# Side-chain changes at a nanobody interface with TonB

## The starting design

The starting design was a 121-residue nanobody modelled against the energy transducer TonB of *Parashewanella hymeniacidonis*, of which the sequence below may be one domain. Its CDR3 loop lay along a target strand, while its framework and other loops met a helix and an adjoining loop. The structures and binding outcomes described here were all computed, not measured.

Target sequence: MPINAAGKFNQYWITEKDQQNTILTLKQRNLLQKHSVKVVATYLVDSNGNVYDVKITESNGEGLFAEKVKLSLQRRVYKPAKTNPNRQPVYNRSQAEFAINKK

Starting nanobody: QVQLQESGGGLVQPGGSLRLSCAASGRISSNYNMSWFRQAPGKEREFVAVASRGGGRTFYADSVQGRFTVSRDDAKNTVYLQMNSLKPEDTAVYYCAIEDFPSSLNLITYWGQGTQVTVSA

Backbone model:
Amino acid sequence: MPINAAGKFNQYWITEKDQQNTILTLKQRNLLQKHSVKVVATYLVDSNGNVYDVKITESNGEGLFAEKVKLSLQRRVYKPAKTNPNRQPVYNRSQAEFAINKK
Amino acid sequence: QVQLQESGGGLVQPGGSLRLSCAASGRISSNYNMSWFRQAPGKEREFVAVASRGGGRTFYADSVQGRFTVSRDDAKNTVYLQMNSLKPEDTAVYYCAIEDFPSSLNLITYWGQGTQVTVSA
């Protein structure tokens, strides 16, 4: 049975592969000229370190970043942390951030 | 810390050409785009062009398509903007930017100081 990571995700799972799609659409770039975008998603990491059940729960991205965040999470692979030898499946909540004007 | 240094701006007559350069230094992730934006007086900053890592994918704003060419030299962490057939409406401060993806869920944008391009008779 999966448990809620409850802010302790890195005690269970560590990122092994993180495939990145750096292509941004013109609409995404135009929005980022106005403000940074934060997207919150929930998801399951199973006993093999694969990601399932990705849901966007919060966003200030006007829907423009939801698919990018879902795809990024779905393509991730995790490995068990040293503190997780039994490969405990967990639910996790993550915040993606697309920031502008790093100054 | 990422630092960007633009050069190549100046005054040019309509129909003329300029080539902008921007060199990046500092710690950047292995996965980043280099891009150009511009800001004309009284207007919001707008996207101009982007080159992905390796230079294989480029994308342009409609207003500059066919006149501007972006390229990059990854060994020097430098992006170029060749601007041809310049028009008065191209007058702006041109900013270099790094779109840095430390992870698939994070983007950090770093900005240069800008270089002035003025197109007038």

Residues were numbered sequentially along each chain, without an antibody scheme. In CDR3, L105, L107 and T109 formed backbone hydrogen bonds with target E97 and A99. Binder E99 made a salt bridge to target R29, and framework residues F37, R45 and F47 met the surrounding helix. Binder N31, N33, R57, F101 and S104 contacted the target loop running from D18 to L24. Each step introduced one or two mutations into the current lead, the best design up to that point.

## CDR3 along the target strand and helices

In the first step, L105E with Y110Q brought a large predicted loss in affinity relative to the starting design. L105 had nestled among target V69, L73, R76 and A96, whereas Y110, also in CDR3, had no consistent partner. The variant could not be placed reliably. The cost of burying a carboxylate in a mostly nonpolar pocket was a plausible cause, although the two mutations were not separated.

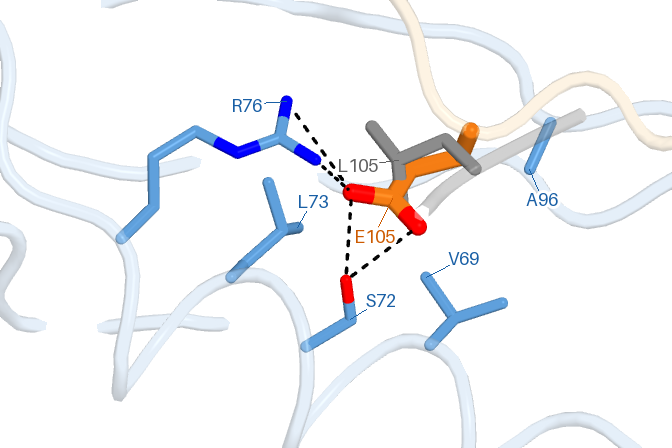
Binder mutation L105E is shown with the old side chain in gray, the new one in orange, and target V69, S72, L73, R76 and A96 in blue. Each close-up shows one of several predicted models, with close polar atoms joined by dashes; a bond that most other predictions lack is treated as absent in the text.

E99T with I108A was evaluated next, and this binder was predicted to bind far more weakly. Binder E99 had paired with target R29, while I108 only grazed target A99. No dependable binding mode emerged. Threonine is short and neutral, so loss of the salt bridge may have contributed.

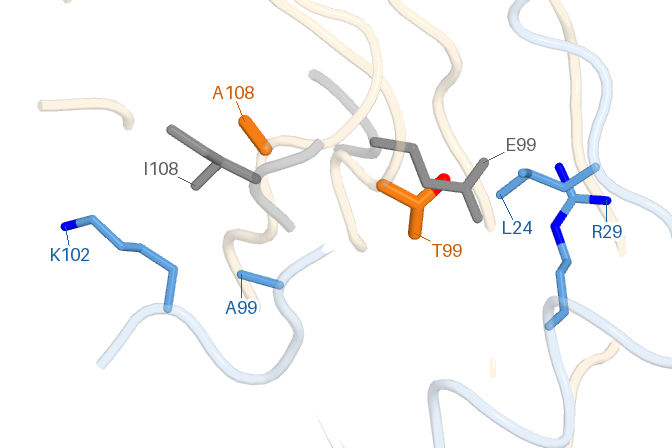
I108A and E99T are overlaid on the earlier pose, with target L24, R29, A99 and K102.

The model estimated that N33W with T109M sharply diminished binding. In CDR1, N33 had hydrogen-bonded to target T22, and T109 had bonded to the backbone of target A99. Both small polar side chains gave way to bulkier, more hydrophobic ones, but the resulting pose was too uncertain to show which was less tolerated.

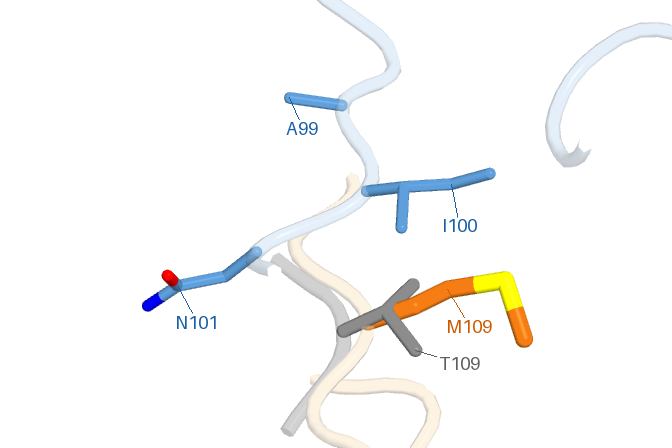
T109M is shown beside target A99, I100 and N101.

With L107M and I108R introduced into CDR3, binding was predicted to improve. M107 preserved the backbone bonds to target E97 and A99 and the packing against F98, and it also reached target L32. R108, like the isoleucine, only brushed target A99. Elsewhere, binder Y95 met target K103, and the T109 backbone bonded to target N101. Flexible methionine may have spanned the hydrophobic surface between strand and helix better, though neither mutation was tested alone. Both were carried forward in the current lead.

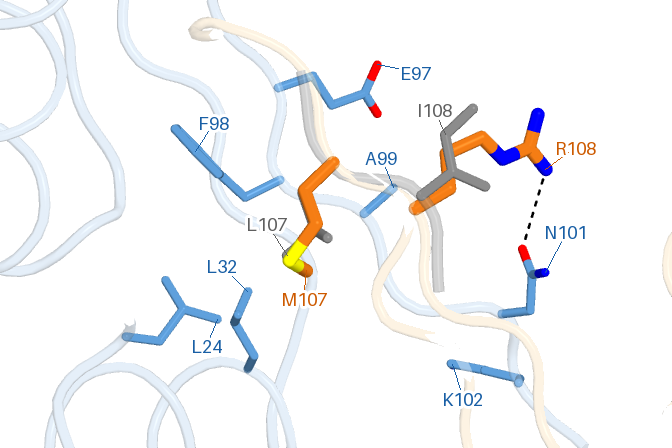
L107M and I108R are shown with target residues including L32, E97, F98 and A99.

When S104T and Y110Q were introduced into this lead, modelled binding was weakened. T104 kept the hydrogen bonds to target D18 and the contact with Q20, added packing against D18, and bonded to target S72 through its side chain instead of its backbone. Q110 bonded to target N101, which tyrosine had scarcely touched. However, binder N31 lost its contact with target Q20, and M107 its contact with target L32. The local gains may have come at the expense of the wider fit.

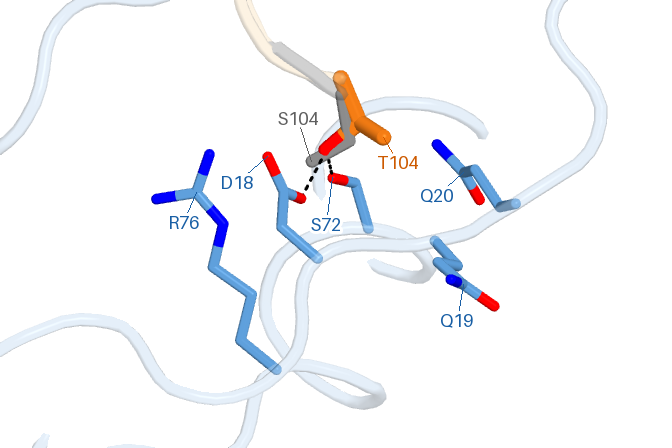
S104T is shown among target D18, Q19, Q20, S72 and R76.

After E99Y and L105K, the binder showed a steep fall in computed affinity. Tyrosine could not reproduce the salt bridge to target R29, and lysine brought a charge to the position that had packed against target V69 and L73. Either could have accounted for the lack of a trustworthy pose.

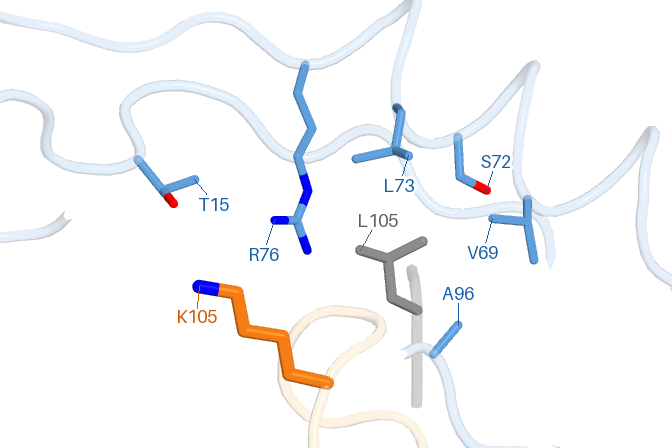
L105K is superimposed on the earlier pose, near target V69, L73, R76 and A96.

The variant carrying L105R and Y110K was predicted to bind much more weakly than the current lead. Y110 had only skimmed target N101, whereas L105 had occupied the pocket beside target V69 and L73. The new contacts could not be established, but arginine seemed a poor match for nonpolar walls bordered by the positive target R76.

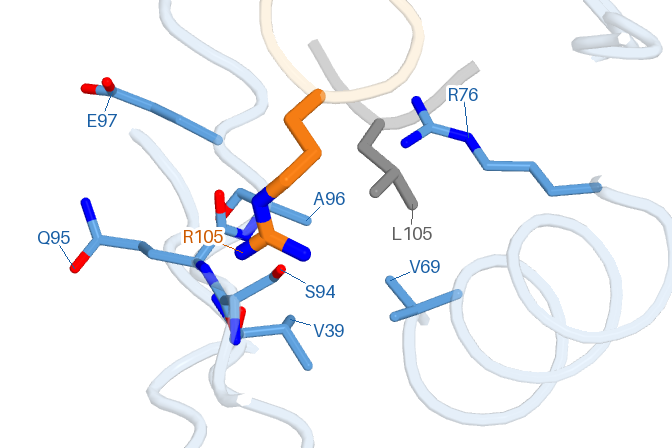
L105R is laid onto the earlier pose, with target residues including V69, R76, S94 and A96.

## The target loop and the interface margins

The model estimated that N31K, in CDR1, greatly diminished binding. Asparagine had rested against target Q20, and with lysine the complex had no reliable arrangement. This mutation was made alone, suggesting that a long, charged side chain suited the site poorly, although one modest contact hardly explained so large an effect.

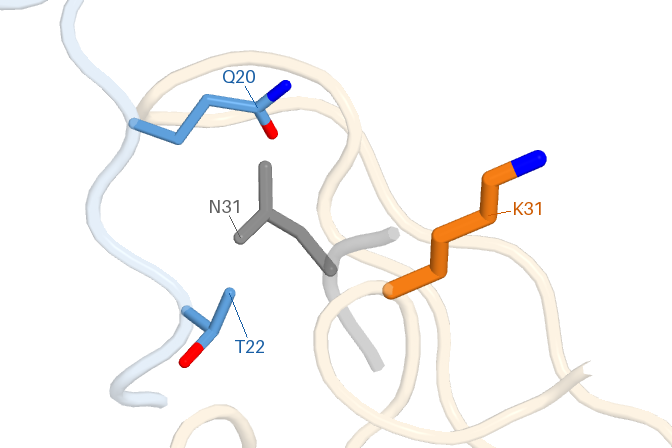
N31K is overlaid on the earlier pose beside target Q20 and T22.

With V50E in CDR2 and F101H in CDR3, binding was expected to weaken severely. V50 had packed against target R29, and F101 against target T22 and L24. A glutamate near that arginine might look attractive, but binder E99 already supplied a countercharge. Crowding of acids or loss of nonpolar packing may explain why no convincing pose was found.

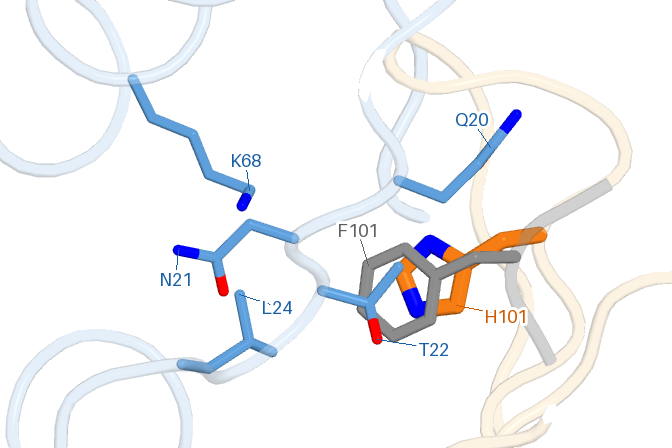
F101H is shown with target Q20, N21, T22, L24 and K68.

When S103T was introduced into CDR3, predicted binding was left essentially unchanged. Serine and threonine both made only glancing contact with target D18, Q20 and R76, so the added methyl group apparently had little to act on. The backbone of binder G112 gained a bond to target K103, while T109 lost its backbone pairing with target N101. The mutation was not kept.

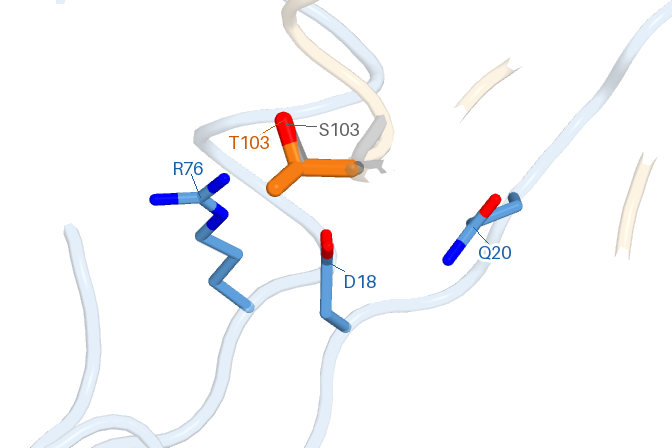
S103T is shown near target D18, Q20 and R76.

After T109L, the binder showed a predicted loss in affinity. Leucine retained the backbone pairing with target A99 and N101 and packed against target I100, but lacked the hydroxyl that had bonded to the A99 backbone. Binder F37 and Y110 gained packing against target R29 and N101, respectively. Meanwhile, framework R45 lost its bond to target Q33, and W111 its contacts with target N101. This redistribution may have mattered more than the hydroxyl itself.

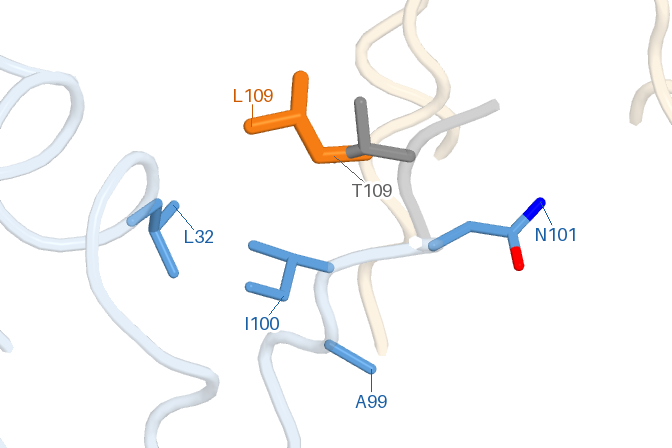
T109L is shown with target L32, A99, I100 and N101.

N31H was evaluated next, and this binder was predicted to bind more strongly. Histidine packed against target Q20, as asparagine had. Binder F101 gained contact with target F98, while binder F47, Y95 and M107 lost contact with target L26, K103 and L32, respectively. These shifts did not clearly explain the gain, but a compact, largely neutral ring may have fitted against the glutamine better than either asparagine or lysine. N31H became part of the current lead.

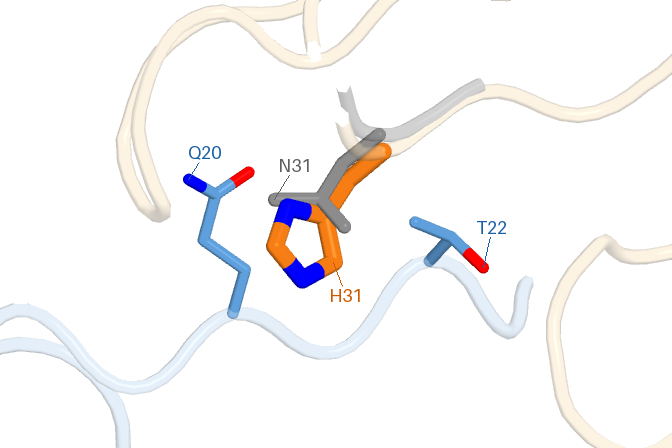
N31H is shown next to target Q20 and T22.

## CDR3 between the target loop and strand

The model estimated that E99P with S104K diminished binding by a wide margin. Proline removed the charge that paired with target R29 and constrained the backbone. Lysine replaced a small residue that had hydrogen-bonded to target D18 and S72, where there may have been little room despite the favorable charge of D18. The variant had no secure pose, and the two effects could not be distinguished.

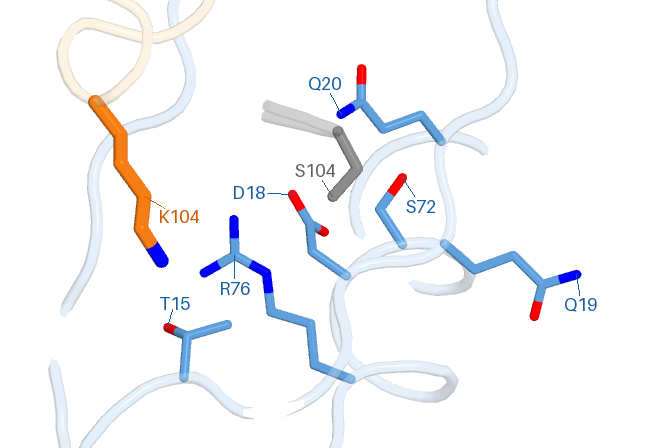
S104K is superimposed on the earlier pose, near target D18, Q20, S72 and R76.

With L105W and the reversion M107L, binding was predicted to weaken greatly. Tryptophan kept the backbone bond to target E97 and the packing against V69, L73 and A96, but exchanged target R76 for S94 and Q95. L107 made the same contacts as methionine. T109 lost a bond to target N101, although S104 gained bonds to target S72 and R76 and F47 regained target L26. The indole may have been too large for the pocket, but the reversion could also have contributed.

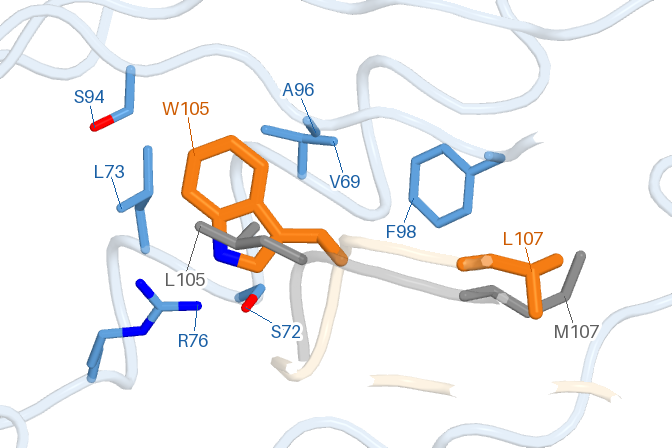
L105W and M107L are shown with target residues including V69, L73, R76, S94 and F98.

When F101Y and R108E were introduced, computed binding was much weakened. Phenylalanine had packed against target T22, L24 and F98. Tyrosine gave up these contacts for target Q20, to which its backbone and that of binder P102 now bonded. Binder position 108 remained marginal, though its charge was reversed. The added hydroxyl may have displaced the ring from a nonpolar seat, but an electrostatic penalty could not be excluded.

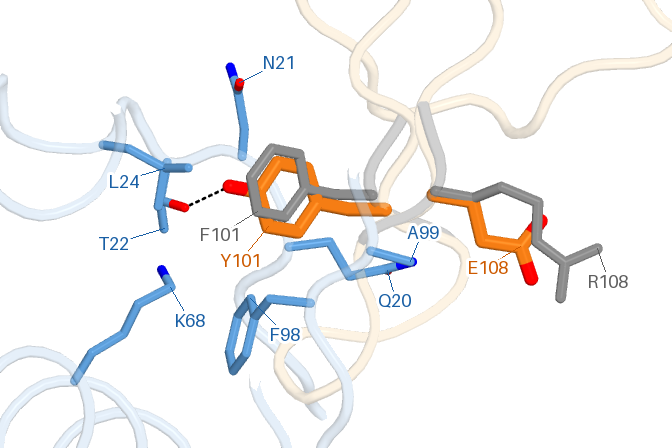
F101Y and R108E are shown with target residues including Q20, T22, L24, F98 and A99.

After N106S and T109Y, the binder showed a predicted gain in affinity. S106, like asparagine, hardly touched target E97. Y109 abandoned threonine's contacts with target A99, I100 and N101 and instead lay against L32 on the target helix. Binder F47 regained target L26, and F101 and P102 engaged target Q20. In exchange, N33 lost a bond to target T22, F101 left target F98, and S104 no longer packed against target Q20. An aromatic ring reaching the helix may have offered something leucine had not, although the contribution of N106S was unknown. Both mutations entered the current lead.

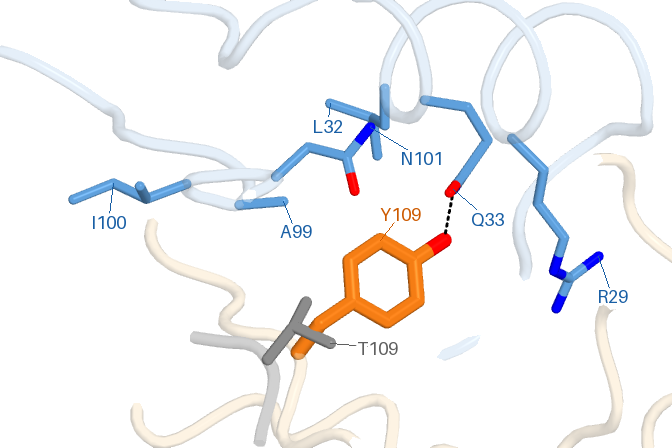
T109Y is shown with target R29, L32, Q33, A99, I100 and N101.

V50T with F101V gave a binder predicted to bind far more weakly, and the current lead was retained. V50 had rested against target R29, and F101 had covered target Q20, T22 and L24. The variant could not be positioned with confidence. Valine probably lacked the reach of the ring, while threonine added polarity at a packing site.

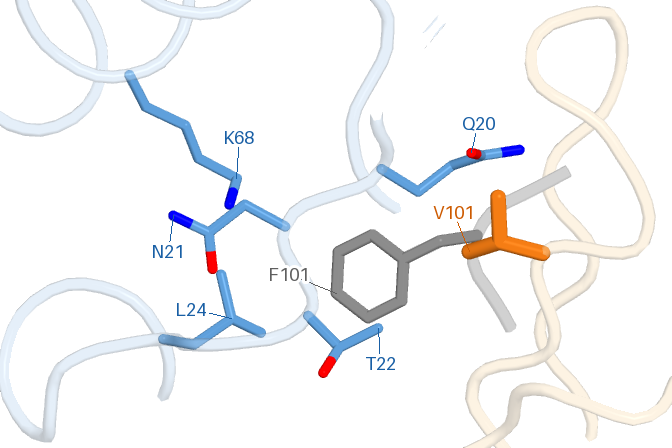
F101V is laid onto the earlier pose, with target Q20, N21, T22, L24 and K68.

## The interface as a whole

The best design overall carried N31H, N106S, L107M, I108R and T109Y. It was predicted to bind far more strongly than the starting nanobody, and its interface was modelled with confidence.

Final nanobody: QVQLQESGGGLVQPGGSLRLSCAASGRISSHYNMSWFRQAPGKEREFVAVASRGGGRTFYADSVQGRFTVSRDDAKNTVYLQMNSLKPEDTAVYYCAIEDFPSSLSMRYYWGQGTQVTVSA

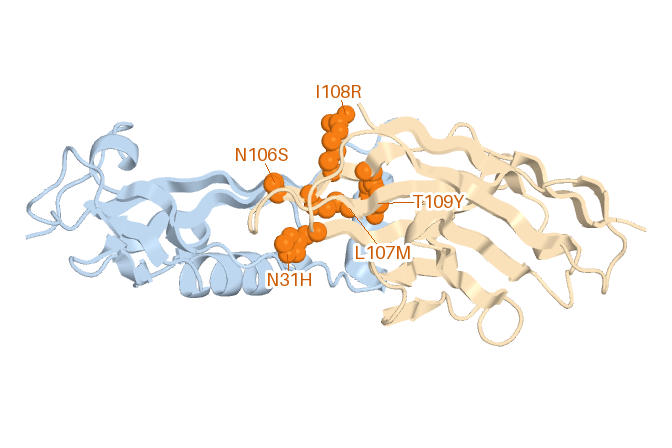
The whole final complex is shown with the target in pale blue, the binder in pale orange, and the side chains that differ from the start as orange spheres.

The predictions favored a binder whose CDR3 paired with the backbone of target E97 and A99 through positions 105 and 107, with leucine at 105 beside target L73 and A96 and methionine at 107 against target F98. They also favored keeping an acid at binder 99 opposite target R29, a nonpolar valine at 50, phenylalanine at 101 over target T22 and L24, and a small hydrogen-bonding serine at 104 near target D18. Tyrosine at 109, against target L32, was favored together with serine at 106. These preferences were inferred from paired mutations, and only histidine at binder 31 improved predicted binding on its own.

The predictions disfavored lysine at binder 31 and leucine at 109. They also went against variants that placed charge or great bulk at 105, removed the acid at 99, enlarged 33 or 104, or made 101 smaller or more polar.